Minibinder design against a Catenovulum methylated-DNA--[protein]-cysteine S-methyltransferase

Target sequence: MRPIAQAIIMTPIGKIAVMNTEQALTQIDLQAQSVPYQLAAANSLTSIIVEQINAYFAKEIETFELPIDVKGTQFQEKVWRALGDIPFGKCLTYGELATHIETSARAIGGACRNNPIPIVIPCHRIVAANGIGGYSGQWRLGRKVDIKRWLLKHEQSEERQSR

Starting binder sequence: PPGVRIVYEPDGSLVVRMPASLATSAAIDEQLRVLLDNAQRRGLGGVGVAVFEEDGFVVIVAKKVPREDAEALKRRLRRIIERHARLLAQ

In silico complex, binder last:
């Protein structure tokens, strides 16, 4: 049985799939080009999610105003909430967040890999002390795309647009 | 092909609506590439293109399409849909 998505969005970082109930966003898959998703009927929340994702990529919004419903361990949810507090265009290191919520950098990395709604929960804003750190690369239009690097550059690219 | 509509909206959206029977992965992907490449050429490289299903139709929505591009894009998208429809008939 093919996985189900309420929308597919072709973005500068490739195809992404959106899964939502009538009440909340539940999953974003950044690897949708490699998965044969079956489309389910969109609902009114689907349209709002698609509009905000498009607006984020168009630099029209810096924050998402969406109901979310993500399930994880109490620790994972603590990390995901803390990630949500990192502003657009800002970063923390794994160590900095680890100190803030009193855990290890390794444990934060694990929670980031299990983030069910990347972009909206901004795990891309956590970086290694010696650089960007890990995040899966993505092929798009026959090109490899470093998704995390792209998102960080996108959020910091004010040199091309006025404030 | 019957049931295909491509409309340029006053708000700058280009909307493709095609029967799901014509909406193969290859047909959708080629249209998405055309729309995204056009946005990148216009300096709108951050704008995504959405695909969803509605009432047995697959709908593709591209926002912020310049009006001067609309007719050329409509023709190009229609040719893509027609080519893929012919391949399905073989």
């Amino acid at each position: 049985m093919r996985p189900i998505a309420q929308a597919i969005i072709m973005t500068p970082i490739g195809k992404i799939a959106v899964m939502n109930t009538e009440q909340a966003l539940t999953q974003i898959d950044l690897q949708a080009q490699s998965v044969p998703y079956q489309l389910a009927a969109a609902n009114s929340l689907t349209s709002i999610i698609v509009e905000q994702i498009n607006a984020y990529f168009a630099k029209e919004i810096e924050t998402f105003e969406l109901p979310i419903d993500v399930k994880g361990t109490q620790f994972q949810e603590k990390v995901w909430r803390a990630l949500g507090d990192i502003p657009f265009g800002k970063c923390l290191t794994y160590g900095e967040l680890a100190t803030h919520i009193e855990t290890s950098a390794r444990a934060i990395g694990g929670a980031c890999r299990n983030n069910p709604i990347p972009i909206v929960i901004p795990c891309h804003r956590i970086v290694a002390a010696n650089g960007i750190g890990g995040y899966s690369g993505q092929w798009r239009l026959g090109r490899k795309v470093d998704i995390k690097r792209w998102l960080l550059k996108h959020e910091q690219s004010e040199e091309r647009q006025s404030r | 092909p019957p049931g295909v509509r491509i409309v340029y909206e006053p708000d700058g959206s280009l909307v493709v609506r095609m029967p799901a029977s014509l909406a193969t992965s290859a047909a959708i992907d080629e249209q998405l590439r055309v729309l995204l490449d056009n946005a990148q050429r216009r300096g709108l490289g951050g704008v995504g293109v959405a695909v969803f299903e509605e009432d047995g139709f697959v709908v593709i929505v591209a926002k912020k399409v310049p009006r001067e591009d609309a007719e050329a894009l409509k023709r190009r998208l229609r040719r893509i849909i027609e080519r893929h429809a012919r391949l399905l008939a073989q």

The structures and effects described here came from computation and are plausible predictions that no experiment has checked.

1. The first mutant carried K64N, in a binder loop where the lysine formed a salt bridge with target E60. The change was predicted to be harmful. The binder no longer had a reliable placement on the target, perhaps because the short, neutral asparagine could not replace the charge pairing. The starting design remained the running best.

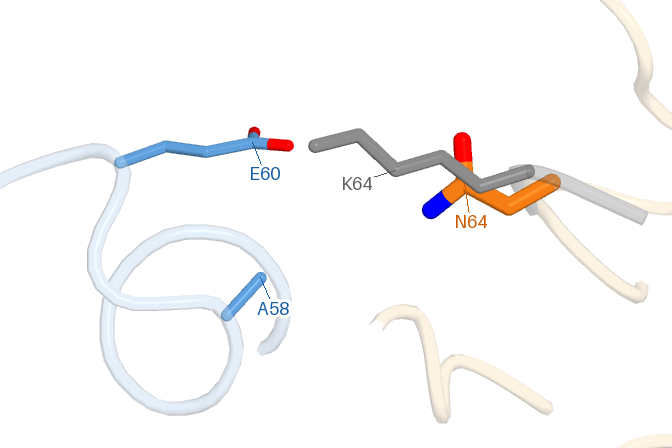
K64N is shown near target A58 and E60, with the old side chain in gray, the new one in orange and target residues in blue. These views use one predicted model apiece and draw its polar contacts as dashes; a bond that most other predictions lack is treated as absent in the text.

2. E53I altered the binder's third strand, where the glutamate only grazed the target loop from L39 to A42. It was predicted to be harmless but was not kept. Isoleucine packed against target L39, A40 and A41, and its backbone hydrogen-bonded to that of A42. Why these added contacts brought no gain was unclear.

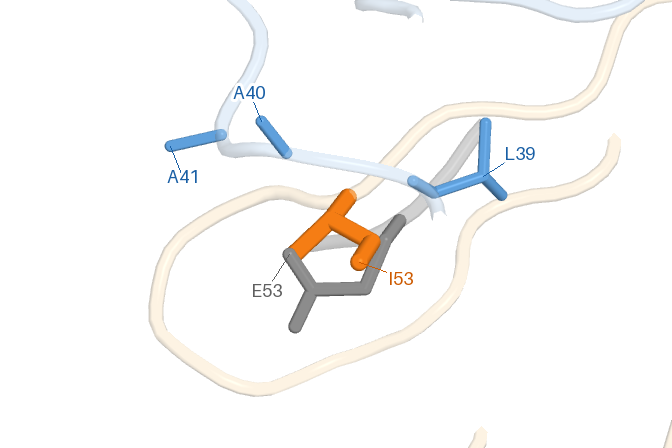
E53I is shown with target L39, A40 and A41.

3. V49Y replaced a third-strand valine that shared a backbone hydrogen bond with target M10. This mutant was predicted to bind worse, and its position on the target became uncertain. A backbone bond needs no particular side chain, so the likelier problem was that tyrosine fitted poorly where the two strands met.

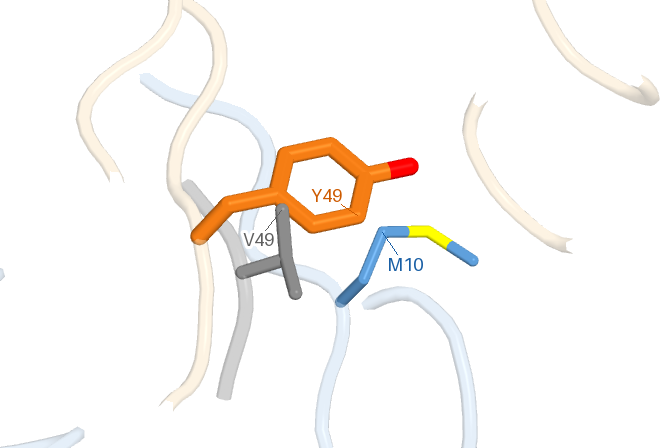
V49Y is shown beside target M10.

4. In the binder's first helix, L36F replaced a leucine that rested against target M10. The mutant was predicted to bind far better and became the running best. Phenylalanine kept the M10 contact and extended it to target T11 and P12. Its broad ring probably covered more of this largely nonpolar patch, and aromatic rings generally pack well against methionine and proline.

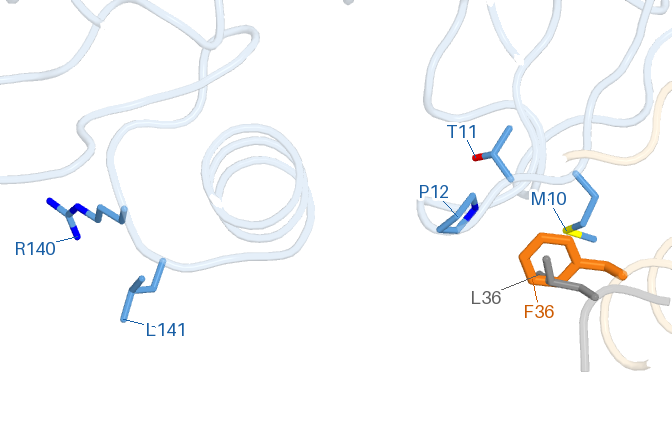
L36F is shown with target M10, T11 and P12.

5. I28P and V51S were made together. Binder I28, in the first helix, had no lasting target contact, while V51, in the third strand, packed on target I8 and hydrogen-bonded to its backbone. The pair was predicted to be harmful. P28 made no steady contact either, and S51 retained only the backbone bond. Proline may have distorted the helix, or serine's hydroxyl may have been ill suited to nonpolar surroundings, but the two effects could not be separated.

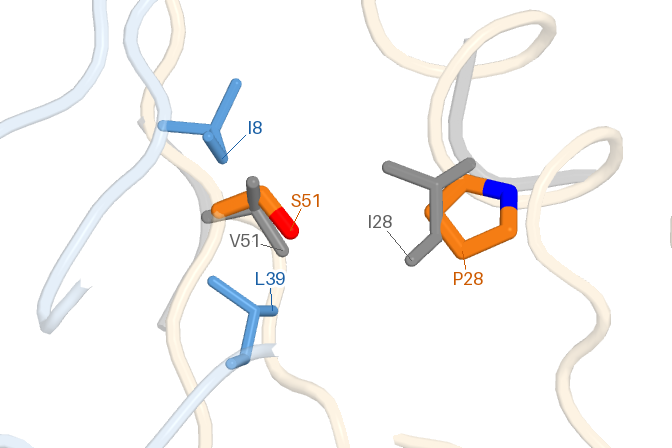
I28P and V51S are shown with target I8 and L39.

6. This mutant combined S25K, at a first-helix serine that brushed target R2, with G48D, at a loop glycine whose backbone hydrogen-bonded to target N54. Predicted binding was far worse, and no dependable arrangement of the complex emerged. Each change added a charge, which could have been unfavorable beside target R2 or costly to bury near N54. Neither could be singled out.

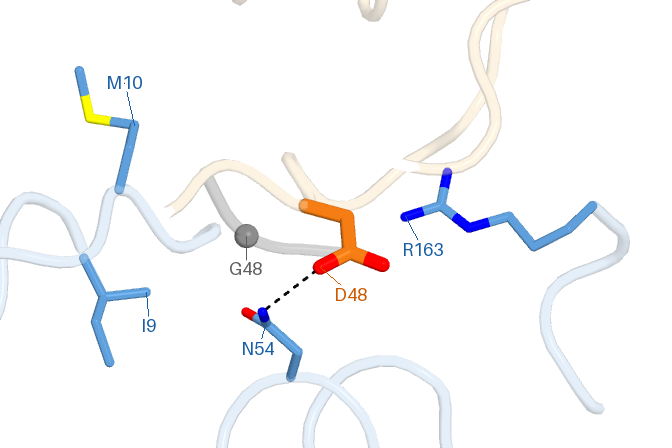
G48D is shown with target I9, M10 and N54.

7. V49W and A50S changed neighbors in the binder's third strand. V49 had supplied the backbone bond to target M10, and A50 had packed against target V50. Together they were predicted to be very harmful, leaving the binder without a well-defined placement. Tryptophan may have crowded the strand pairing, as suspected for tyrosine, though putting a polar serine against a valine could also have contributed.

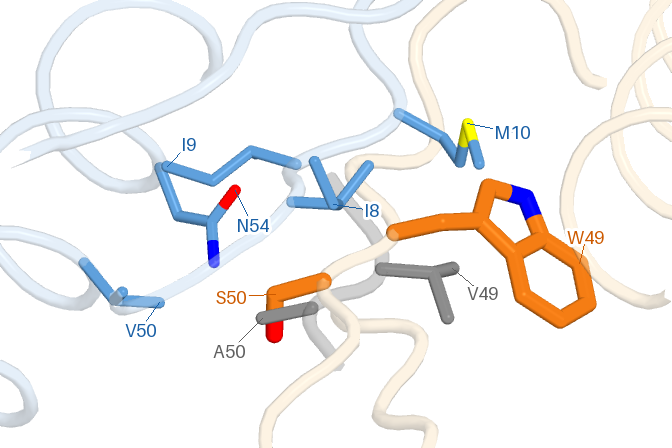
V49W and A50S are shown with target I8, I9, M10, V50 and N54.

8. R33K and F36M both fell in the first helix, where binder R33 lightly touched target M10 and F36 covered target M10, T11 and P12. The mutant was predicted to bind worse than the running best. K33 had no steady contact, M36 reached only M10, and the binder's G48 backbone lost its bond to target N54. The result fitted the earlier value of a ring at position 36, although R33K may have shared responsibility.

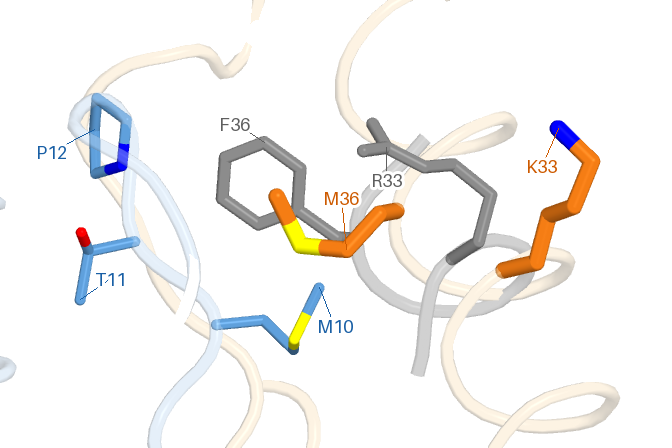
R33K and F36M are shown with target M10, T11 and P12.

9. G46L gave a side chain to a binder loop glycine that had made glancing contact with target P12, N54, F57 and A58. A harmful effect was predicted. The leucine packed on target W150 instead, suggesting that the loop had shifted. Glycine permits close approaches and backbone angles that leucine disfavors, and this loop may have depended on that freedom.

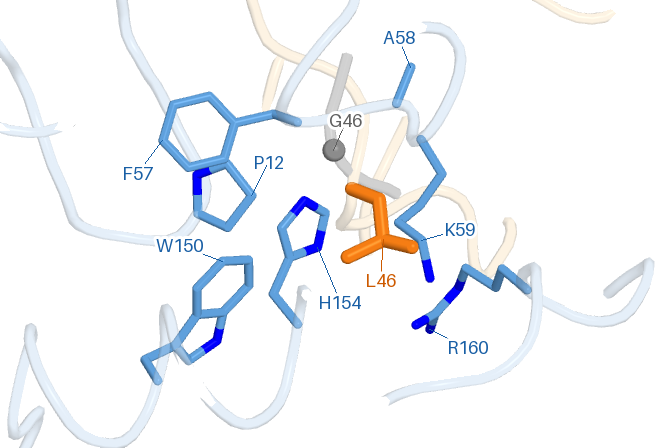
G46L is shown with target P12, F57, A58 and W150.

10. L32V shortened a first-helix leucine that packed on target M10, and the accompanying V49D replaced the valine bonded to the M10 backbone. This mutant was predicted to bind far worse and could not be placed with confidence. Valine has less reach than leucine and is less comfortable in helices, while aspartate favors neither strands nor nonpolar surroundings. Either change could have undermined the contact around M10.

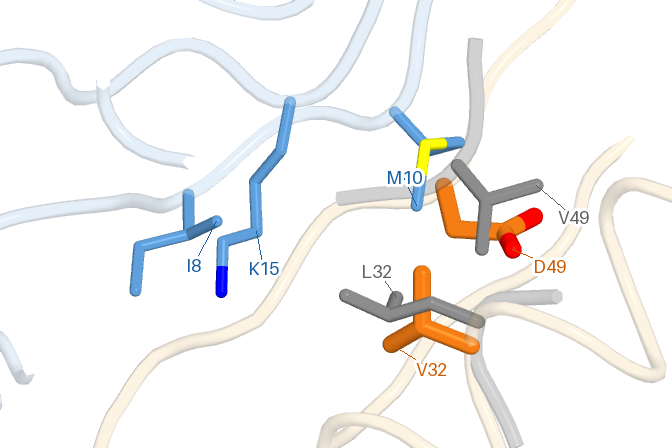
L32V and V49D are shown with target I8, M10 and K15.

11. F52M exchanged a third-strand phenylalanine that lay against target A7 and A42. The change was predicted to be helpful, so it joined L36F in the running best. Methionine held both contacts and also reached T46 in a target helix. A flexible, unbranched side chain probably fitted among these small residues more easily than a rigid ring.

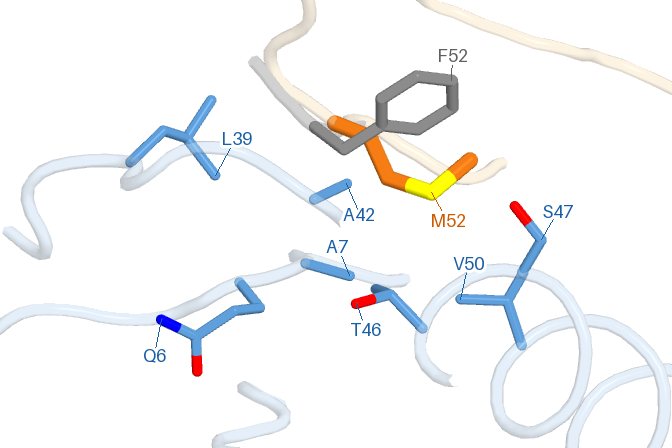
F52M is shown with target A7, A42 and T46.

12. A50V enlarged a third-strand alanine that, in the running best, only skimmed target I8, I9 and V50. It was predicted to be harmless, with no clear benefit, and was set aside. The new valine packed on target V50. There appeared to be room for a larger nonpolar group, but that contact alone made little difference.

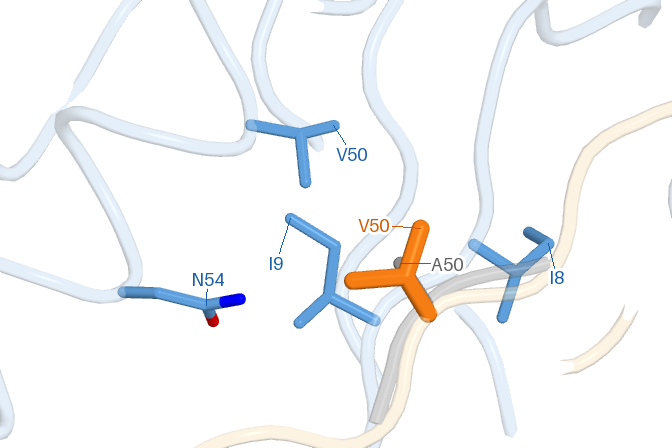
A50V is shown with target I8, I9 and V50.

13. A50V was then paired with V51A. Binder A50 had the same light contacts with target I8, I9 and V50, and V51 made the backbone bond to target I8. The pair was predicted to bind better, and both changes entered the running best. Binder V50 now packed on target I9 as well as V50, and A51 preserved the backbone bond. The first helix also gained packing, with binder S25 on target P36, D29 on target K15 and L32 on target I8. Since A50V alone had been neutral, the gain appeared to need V51A, whether by itself or in combination. The smaller side chain may have let the helix settle closer to the target.

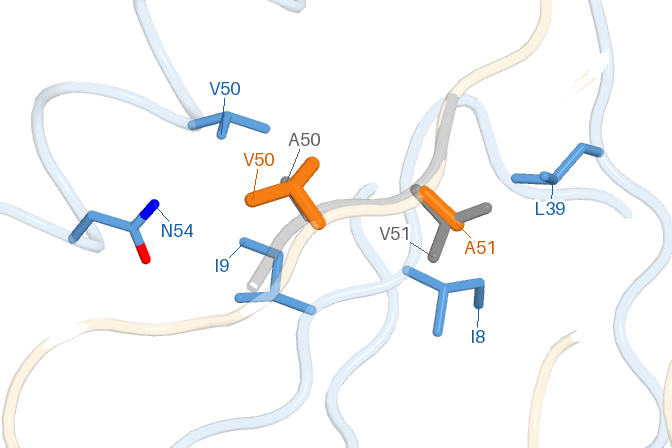
A50V and V51A are shown with target I8, I9, L39 and V50.

14. E53L returned to the third-strand glutamate, which by now packed on target A41 and hydrogen-bonded to the backbones of A41 and A42. Predicted binding was about the same, and E53 stayed. Leucine gave up the bond to A41, kept the one to A42 and packed along target L39, A40 and A41. As with isoleucine, the position seemed to accept a nonpolar side chain without profiting from it.

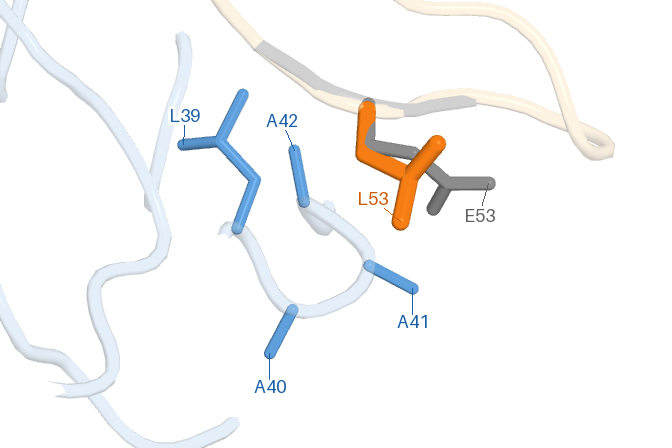
E53L is shown with target L39, A40, A41 and A42.

15. G46L and G48N replaced two glycines in one binder loop. G46 had a backbone bond to target A58, and G48 lay loosely against target I9, M10 and N54. The combination was predicted to be harmful. L46 packed on target P12, F57 and A58 but lacked the backbone bond, while N48 packed on and hydrogen-bonded to target N54. Binder V49 gained packing on target M10, and R33 lost it. The new contacts did not explain the decline, but G46L was the natural suspect, having already fared poorly alone.

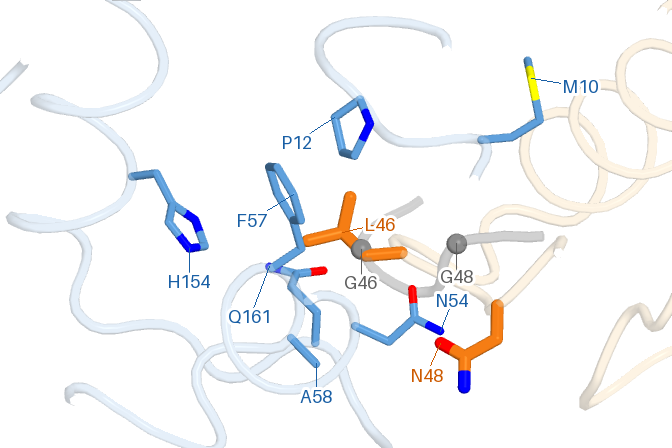
G46L and G48N are shown with target P12, N54, F57 and A58.

16. G48N was also tested by itself, at the same glycine beside target I9, M10 and N54. It was predicted to be harmless, and the running best was unchanged. Asparagine packed on target I9, T11, N54 and F57 and hydrogen-bonded to N54, perhaps offsetting the accompanying loss of the backbone bond between binder G46 and target A58. This pointed further to G46L as the liability in mutant 15. It also suggested that any harm from G48D came from charge rather than size.

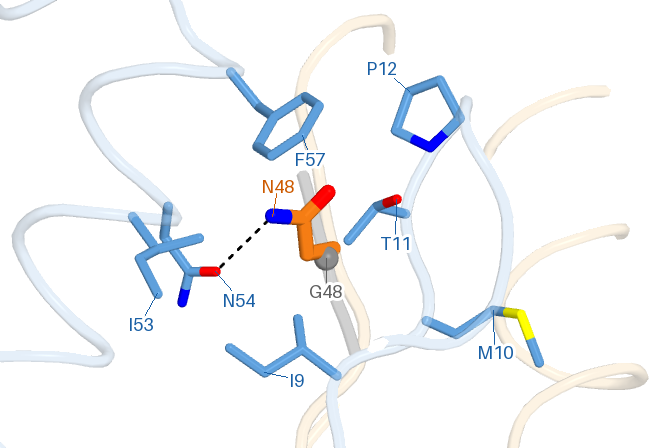
G48N is shown with target I9, T11, N54 and F57.

The best design overall was mutant 13, which carried L36F, A50V, V51A and F52M. It had a confidently modelled interface and was predicted to bind far better than the start.

Final binder sequence: PPGVRIVYEPDGSLVVRMPASLATSAAIDEQLRVLFDNAQRRGLGGVGVVAMEEDGFVVIVAKKVPREDAEALKRRLRRIIERHARLLAQ

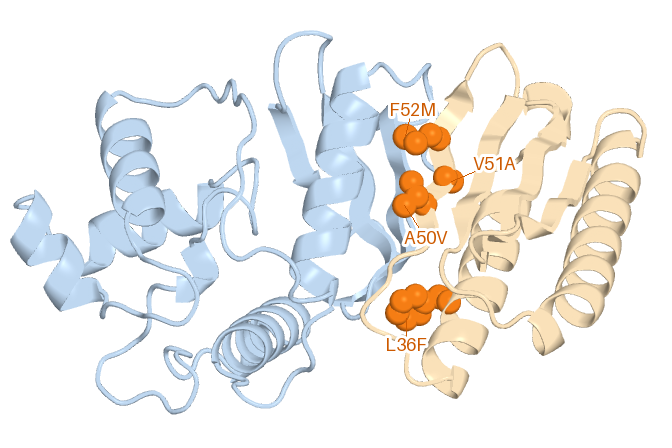
The whole final complex is shown with the target in pale blue, the binder in pale orange and the side chains that differ from the start as orange spheres.

The predictions favored a binder that paired its third strand with the target, through backbone bonds from binder positions 49, 51 and 53 to target M10, I8 and A42. Along that strand they favored modest nonpolar side chains: valine at 49, valine at 50 together with alanine at 51, and a flexible methionine at 52 reaching target A7, A42 and T46. In the first helix, the largest predicted gain came from phenylalanine at 36, spanning target M10, T11 and P12. Binder L32 added packing on target I8 and M10, and D29, which was never varied, formed a salt bridge with target K15.

Binder position 53 accepted glutamate, isoleucine or leucine, and 48 accepted glycine or asparagine. Glycine was preferred to leucine at 46, and lysine to asparagine at 64, although the salt bridge to target E60 was not among the final contacts. The predictions argued against bulky aromatics at 49. Aspartate at 48 or 49, serine at 50 or 51, lysine at 25 or 33, proline at 28, valine at 32 and methionine at 36 also warranted caution, though each appeared only within an unfavorable pair of changes.